Engineer: The target is a putative PIN-domain nucleotide-binding protein from Thermococcaceae: MKVFLDASFIIYLNVDLPEEDAEKIDALYKRLVENEELYTDPLVLDEVIYVLWKKYRIPYEETIDMLDDIIIPYVSVLPVGLMEYLKARQNILKYGLRPSDALHLAVIENSGIQAIVTEDCDFDDVPVKRIWI

The starting binder is a nanobody: EVQLVESGGGVVQPGGSLRLSCAASGFTLSRAFNYWYRQAAGIERELIASIINGVLVRYVDSVKGRFTISRDNSENTMYLQMNSLRAEDTGLYYCAARRRASPELPGEKYAYWGQGTLVTVSS

This is the structural model for those sequences.
Amino acid sequence: MKVFLDASFIIYLNVDLPEEDAEKIDALYKRLVENEELYTDPLVLDEVIYVLWKKYRIPYEETIDMLDDIIIPYVSVLPVGLMEYLKARQNILKYGLRPSDALHLAVIENSGIQAIVTEDCDFDDVPVKRIWI
Amino acid sequence: EVQLVESGGGVVQPGGSLRLSCAASGFTLSRAFNYWYRQAAGIERELIASIINGVLVRYVDSVKGRFTISRDNSENTMYLQMNSLRAEDTGLYYCAARRRASPELPGEKYAYWGQGTLVTVSS
């Protein structure tokens, strides 16, 4: 199955969580890497770098090293261009999504991706399967 | 107070084996991302193996099938088993760990390095 990884999931792989949640997050990523085709986009990677610096003061270099070690070897990064913007504007008007989420949904739709891994329940109201712990 | 201490380096013939150890103190190794790096003379430090929570293990192509990373959580220690050693494996070997981010550690360095252990492969 083709699965899109949202920034919330990638952030949760890198932050200290209660043990039960940490175990669920780590196990989910292992299952996805072993069984699915994984995708993300550059706006997700951008958000991960920014949020980890803003909330946890992790230097950009350290987050880049994490992404290069843990994400890039297993996950295909899809382009975001004009075609995605044109679809995303429709997604904003139809579903009321935040602009970044609408862009991710456009990438998902244009690439034939069936599911998204995200904490964000706003994706429960769009035609894509939401996976979470 | 956080410390990583490598041991097990030495001189070995081509085709030989060594086992490196990295003992951690001041934090729980199984709750961090764990790495082995090496550095040959005149070359930048190279990531060669990683393990994340015991589930994702990755090796650089030049060591695949010859090196094995592992961890003993009860001793808070990780290992690098090196088999079929070659002259090009000569270098200083470092263990490293990156702790997961926490609100209680804002602005602190999350990455920690050992001082390294020397491996020399020579006939």

Numbering runs sequentially along each chain. How does the binder sit?

Analyst: All the structures and binding effects here are computed, not measured. In CDR3, R100 lies along target N14, V15 and D16 and forms a salt bridge with target D26, while A101 pairs its backbone with target N14 and D16. CDR2 rests on the target from D26 to V33 and around I70 and P73. CDR1 reaches target E19, D69 and I70.

Engineer: F33 in CDR1 rests against target I70. Is binding preserved in the F33Y variant?

Analyst: Yes, essentially preserved in the prediction. Tyrosine keeps that contact and hydrogen-bonds to the backbone of target L13, perhaps only repaying the cost of burying a hydroxyl. The starting design remains the baseline.

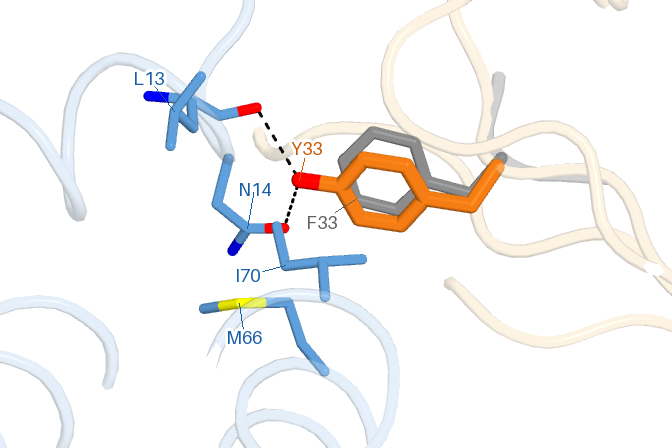
F33Y beside target L13 and I70, with the old side chain gray, the new one orange and target residues blue. Here and below, any dashes link polar atoms that lie close in one sampled model; only those that persist from model to model count as bonds in the text.

Engineer: S50 in CDR2 has no steady contact, and S102 in CDR3 grazes target D16 and Y56. Weaker or stronger: the binder with S50N and S102R?

Analyst: Neither, as modelled, so neither is kept. N50 brushes target D69 and R102 leans on target D16, but no salt bridge appears, which may be why the added charge brings little.

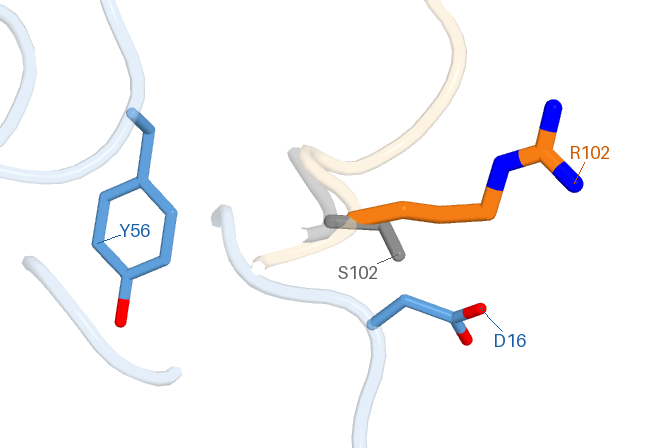
S102R with target D16 and Y56.

Engineer: R31 in CDR1 forms a salt bridge with target E19, and R58 in CDR2 lies against target P73. Are R31L and R58S together likely to strengthen binding?

Analyst: No, they probably weaken it, and the baseline stands. The variant has no reliable predicted placement. Losing arginines may hurt against this acidic surface, but either swap could be responsible.

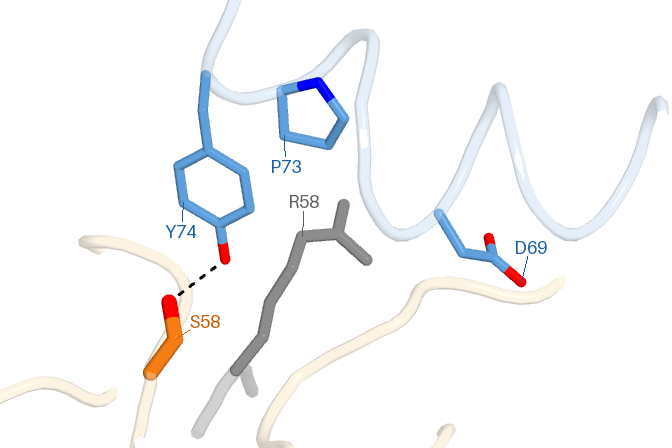
R58S with target D69, P73 and Y74.

Engineer: R98 in CDR3 contacts target M66, and S102 skims target D16 and Y56. True or false: R98N with S102A would cost the binder some binding.

Analyst: True, predicted binding falls sharply, and both are dropped. No dependable complex emerges. Asparagine lacks arginine's reach and charge, a plausible cause, though S102A may contribute.

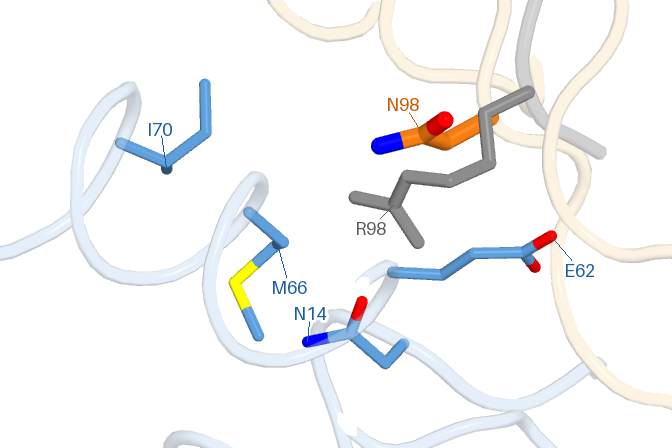
R98N with target N14, E62, M66 and I70.

Engineer: Y35 in CDR1 sits against target D69. What verdict would you give Y35D plus S102G, at that same lightly touching serine?

Analyst: Unfavourable; computed binding goes down, so the baseline holds. The binder's position is uncertain. Aspartate might repel target D69, and glycine might loosen CDR3.

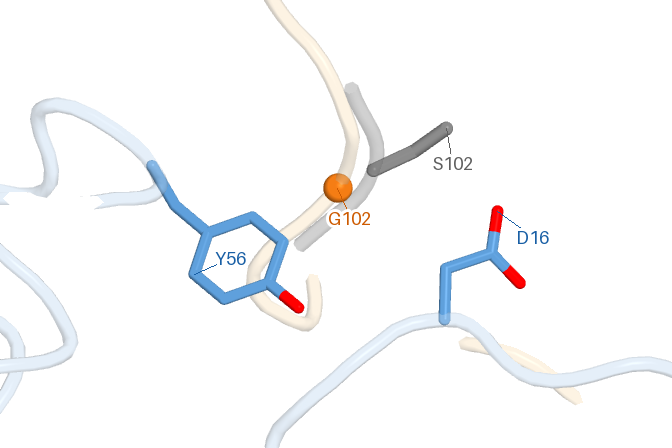
S102G with target D16 and Y56.

Engineer: V55 in CDR2 touches target K30. Suppose someone swapped in V55Y. Would that be an upgrade?

Analyst: No, more of a wash in the prediction, and valine stays. The ring reaches target D26 as well as K30, but the extra bulk seems to buy little.

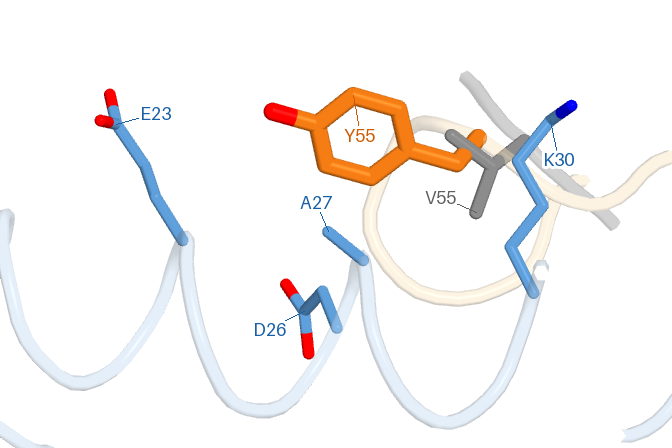
V55Y with target D26 and K30.

Engineer: N53 in CDR2 rests on target D26, and A111 in CDR3 just reaches target E62. Is binding preserved with N53P and A111L?

Analyst: Preserved and improved, by prediction, making this the baseline. P53 only grazes target D26, and L111 target E62. Elsewhere, R58 gains a hydrogen bond to the backbone of target D69 and P106 meets target Y56, while V55 stops resting on target K30. Proline may stiffen CDR2 usefully, but neither swap can take sole credit.

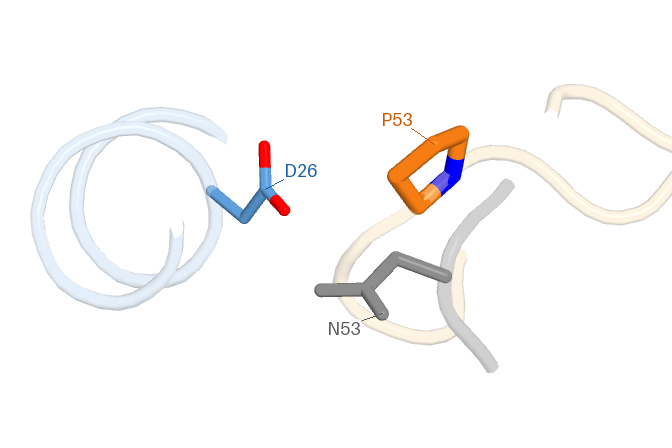
N53P with target D26.

Engineer: Y35 lies on target D69, and V57 in CDR2 brushes target Y74. Weaker or stronger: the binder with Y35F and V57I?

Analyst: Weaker, as computed, so both are left out. F35 contacts target D69 and I70, while I57 has no steady partner. Binder Y37 gains a hydrogen bond to target D69, but R58 loses its bond to that backbone. P106's contact and G107's backbone bond with target Y56 also go, suggesting a shift across the interface.

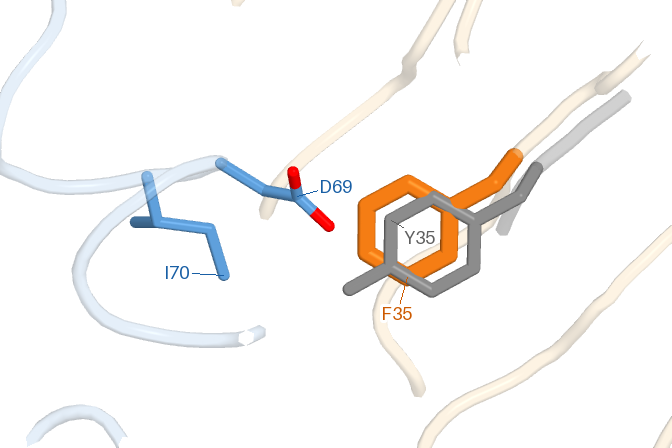
Y35F with target D69 and I70.

Engineer: I52 in CDR2 presses against target I70. Is I52T likely to strengthen binding?

Analyst: Yes, the prediction says so, and it joins the baseline. Threonine only skims target I70. L56 trades target K30 for Y74, and A101 settles against target V15. A smaller, more polar residue may let its neighbours seat better.

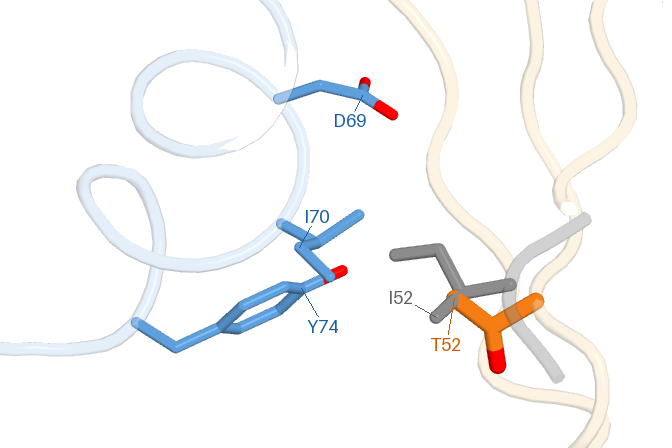
I52T with target D69, I70 and Y74.

Engineer: P106 in CDR3 leans on target Y56. True or false: P106L would cost some binding.

Analyst: False; predicted binding is retained, though the baseline keeps proline. Leucine touches target Y56 and R57, and S102 meets target D16. However, A101 leaves target V15 and P103 leaves target Y56, so the changes may cancel.

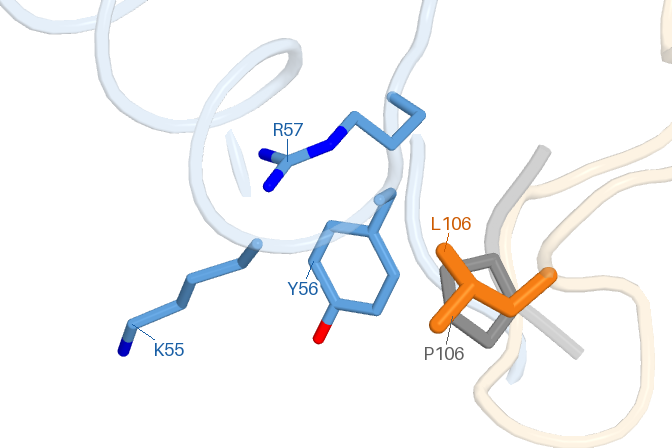
P106L with target K55, Y56 and R57.

Engineer: S50 now hydrogen-bonds to target D69, and L56 in CDR2 nestles among target Y29, V33 and Y74. What verdict would you give S50N with L56Y?

Analyst: Unfavourable; modelled binding drops, and the pair is discarded. N50 merely brushes target Y74, and the new tyrosine lies on target K30, V33 and E34. R98 picks up target D65 and a salt bridge to target D69, but R58 loses its hold on target D69 and P73. Since S50N is tolerated in an earlier pairing, the bulkier tyrosine is the likelier cause, though that is unproven.

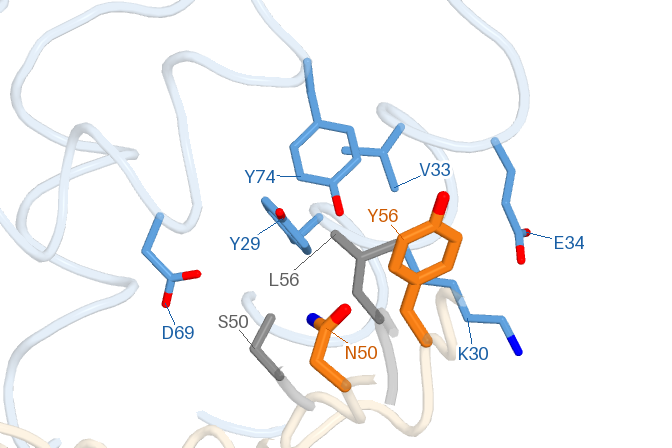
L56Y and S50N with target Y29, K30, V33, E34, D69 and Y74.

Engineer: G54 in CDR2 grazes target D26 and K30. R100 bonds to the backbone of target L13, lines target N14 to D16 and pairs with target D26. Would swapping in G54S and R100Q be an upgrade?

Analyst: No, a predicted downgrade, leaving the baseline unchanged. S54 bonds to the backbone of target D26. Q100 keeps the contacts from target L13 to D16 but lacks the salt bridge, and R31's bridge to target E19 also disappears. The lost charge pairing or the added side chain at 54 could be responsible.

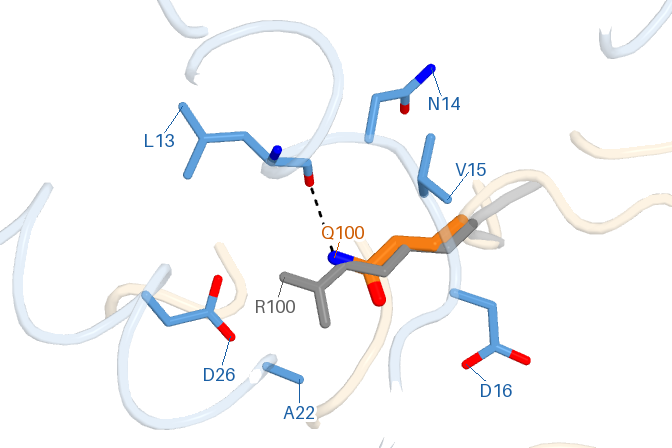
R100Q with target L13 through D16 and D26.

Engineer: R100 has those same contacts, and Y110 in CDR3 rests on target I58. Is binding preserved with R100H and Y110I?

Analyst: Yes, essentially preserved as modelled, though not adopted. H100 holds target L13 to D16, I110 keeps target I58, and P106 gains target R57. S50's hydrogen bond and R58's salt bridge to target D69 go, as does A101's contact with target V15. Histidine makes no bridge to target D26 either, so that bridge seems dispensable, unless Y110I compensates.

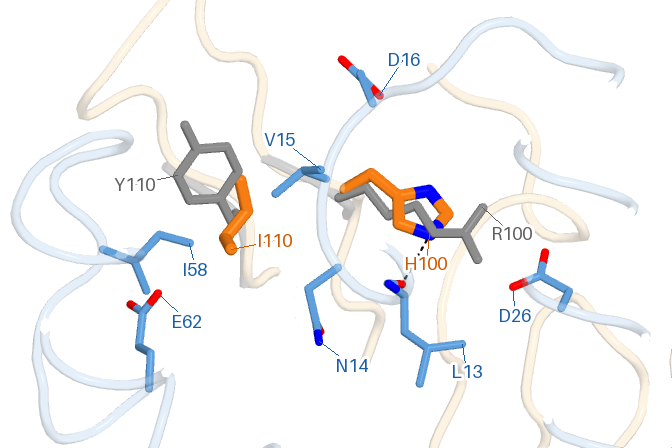
R100H and Y110I with target L13 through D16, D26 and I58.

Engineer: R58 holds target D69 by a salt bridge and a hydrogen bond to its backbone, and touches target P73. R100 still spans target L13 to D16 and D26. Weaker or stronger: R58Y with R100S?

Analyst: Much weaker, by prediction, so both arginines stay. Y58 lies on target P73 and Y74 without the D69 bonds, and S100 keeps only target V15 and D16. Hydrogen bonds from S50 to target D69 and R98 to target N14 vanish. New ones from Y37 to target D69 and R98 to target E62, plus P53 meeting target D26, apparently cannot make up for stripping both sites.

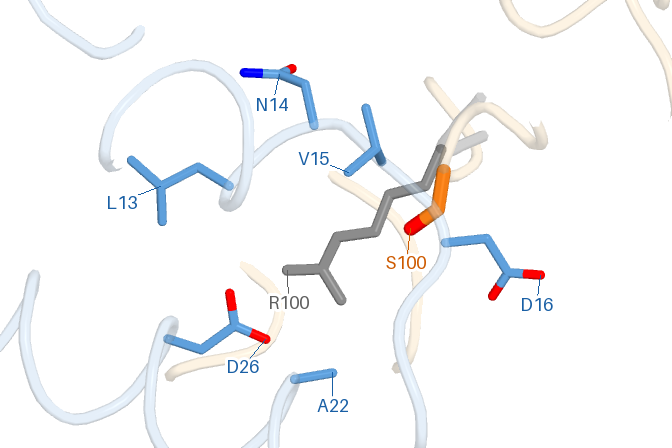
R100S with target L13 through D16 and D26.

Engineer: F33 sits on target I70, and Y110 on target I58. Are F33I and Y110V likely to strengthen binding?

Analyst: Yes, stronger binding is expected, and this becomes the baseline. Both smaller residues keep their partners. T52 closes on target I70, P53 on target D26, and R98 bonds to the backbone of target E62, although A101 leaves target V15. Trimming the rings may allow a closer fit, but the swaps' shares are unknown.

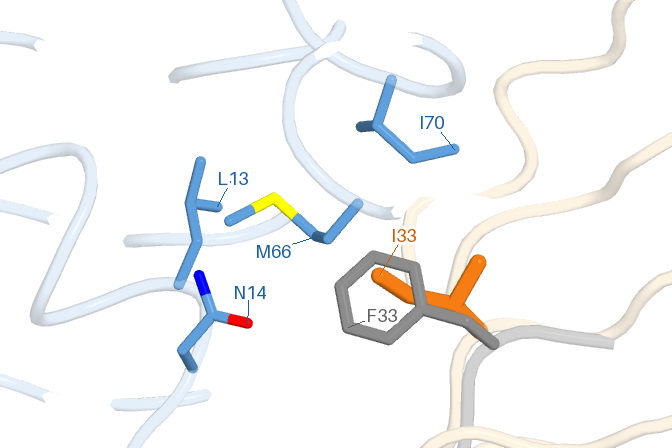
F33I with target L13, N14, M66 and I70.

Engineer: V57 skims target Y74, and L111 now rests against target E62. True or false: V57A with L111D would cost some binding.

Analyst: True, computed binding declines, and neither is kept. A57 still skims target Y74, while D111 puts a negative charge beside target E62. Repulsion is the likely reason, although V57A is not ruled out.

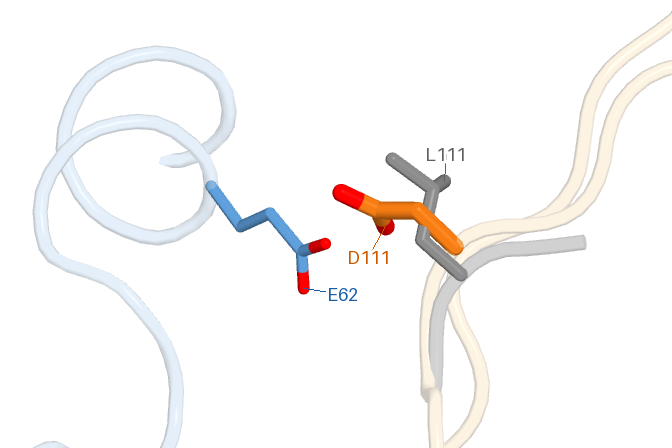
L111D with target E62.

Engineer: L56 contacts target Y29, V33 and Y74. R98 lies along target E62 and M66, bonding to the E62 backbone. What verdict would you give L56Y with R98K?

Analyst: Very unfavourable; predicted binding falls steeply, and the baseline stands. There is no trustworthy arrangement to inspect. Lysine keeps the charge, so arginine's shape and hydrogen bonding may matter, but L56Y also appears in an earlier losing variant.

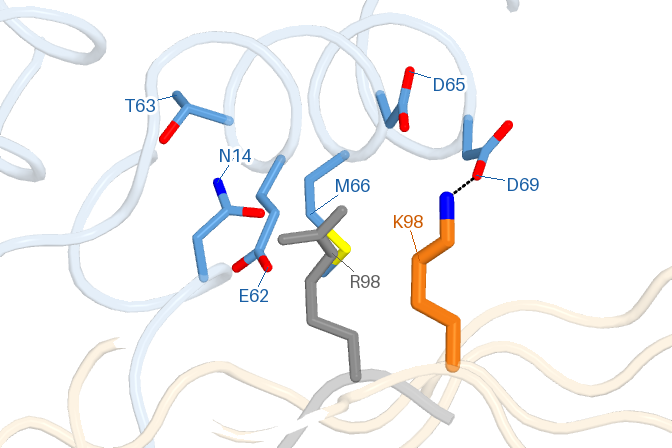
R98K with target E62, D65, M66 and D69.

Engineer: R58 bonds to the backbone of target D69 and touches target P73 and Y74. G107 in CDR3 pairs backbones with target Y56. Suppose someone swapped in R58Y and G107W. An upgrade?

Analyst: No, a downgrade in the prediction. Y58 keeps target P73 and Y74 but loses the hydrogen bond, and W107 finds no steady contact, though P106 gains target R57. Losing those bonds to the target's backbone plausibly explains it.

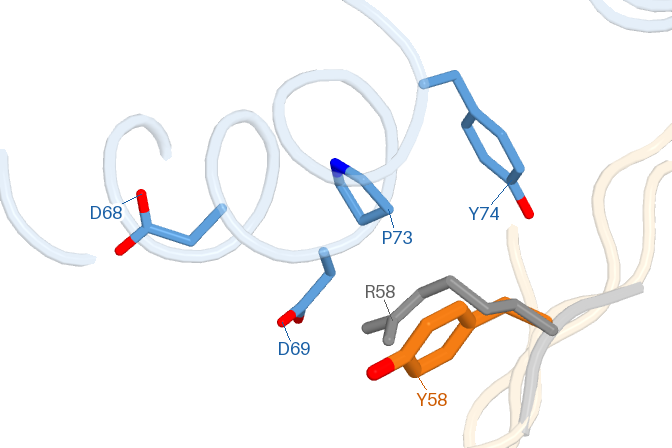
R58Y with target D69, P73 and Y74.

Engineer: Which design comes out best overall?

Analyst: The one carrying F33I, I52T, N53P, Y110V and A111L. It is predicted to bind far better than the start, with a confidently modelled interface: EVQLVESGGGVVQPGGSLRLSCAASGFTLSRAINYWYRQAAGIERELIASITPGVLVRYVDSVKGRFTISRDNSENTMYLQMNSLRAEDTGLYYCAARRRASPELPGEKVLYWGQGTLVTVSS

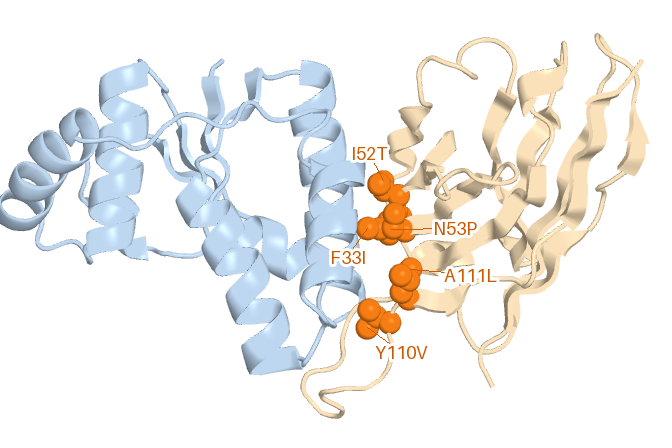
The final complex, with the target pale blue, the binder pale orange and side chains that differ from the start as orange spheres.

Engineer: What does this target want from a binder?

Analyst: The predictions favour a CDR3 that grips the target's backbone, with A101 against target N14 and D16, and glycine at 107 against target Y56. Position 100 seems to need reach and hydrogen bonding: arginine serves, histidine is tolerated in one pairing, and variants with glutamine or serine fare worse. Arginine is also favoured at 58, by target D69 and P73, and at 98, by target E62 and M66.

Around these, the predictions favour compact side chains: isoleucine at 33 and threonine at 52 on target I70, valine at 110 on target I58, and proline at 53 by target D26. Leucine suits 56, among target Y29, V33 and Y74, and 111, by target E62, while tyrosine stays at 35 against target D69.

They argue against acidic residues at 35 or 111, bulky rings at binder positions 56 or 107, and replacing R58 or R98. Those warnings all come from paired swaps, and among the gains only I52T is isolated. Extra contact alone, as with F33Y or V55Y, need not improve predicted binding.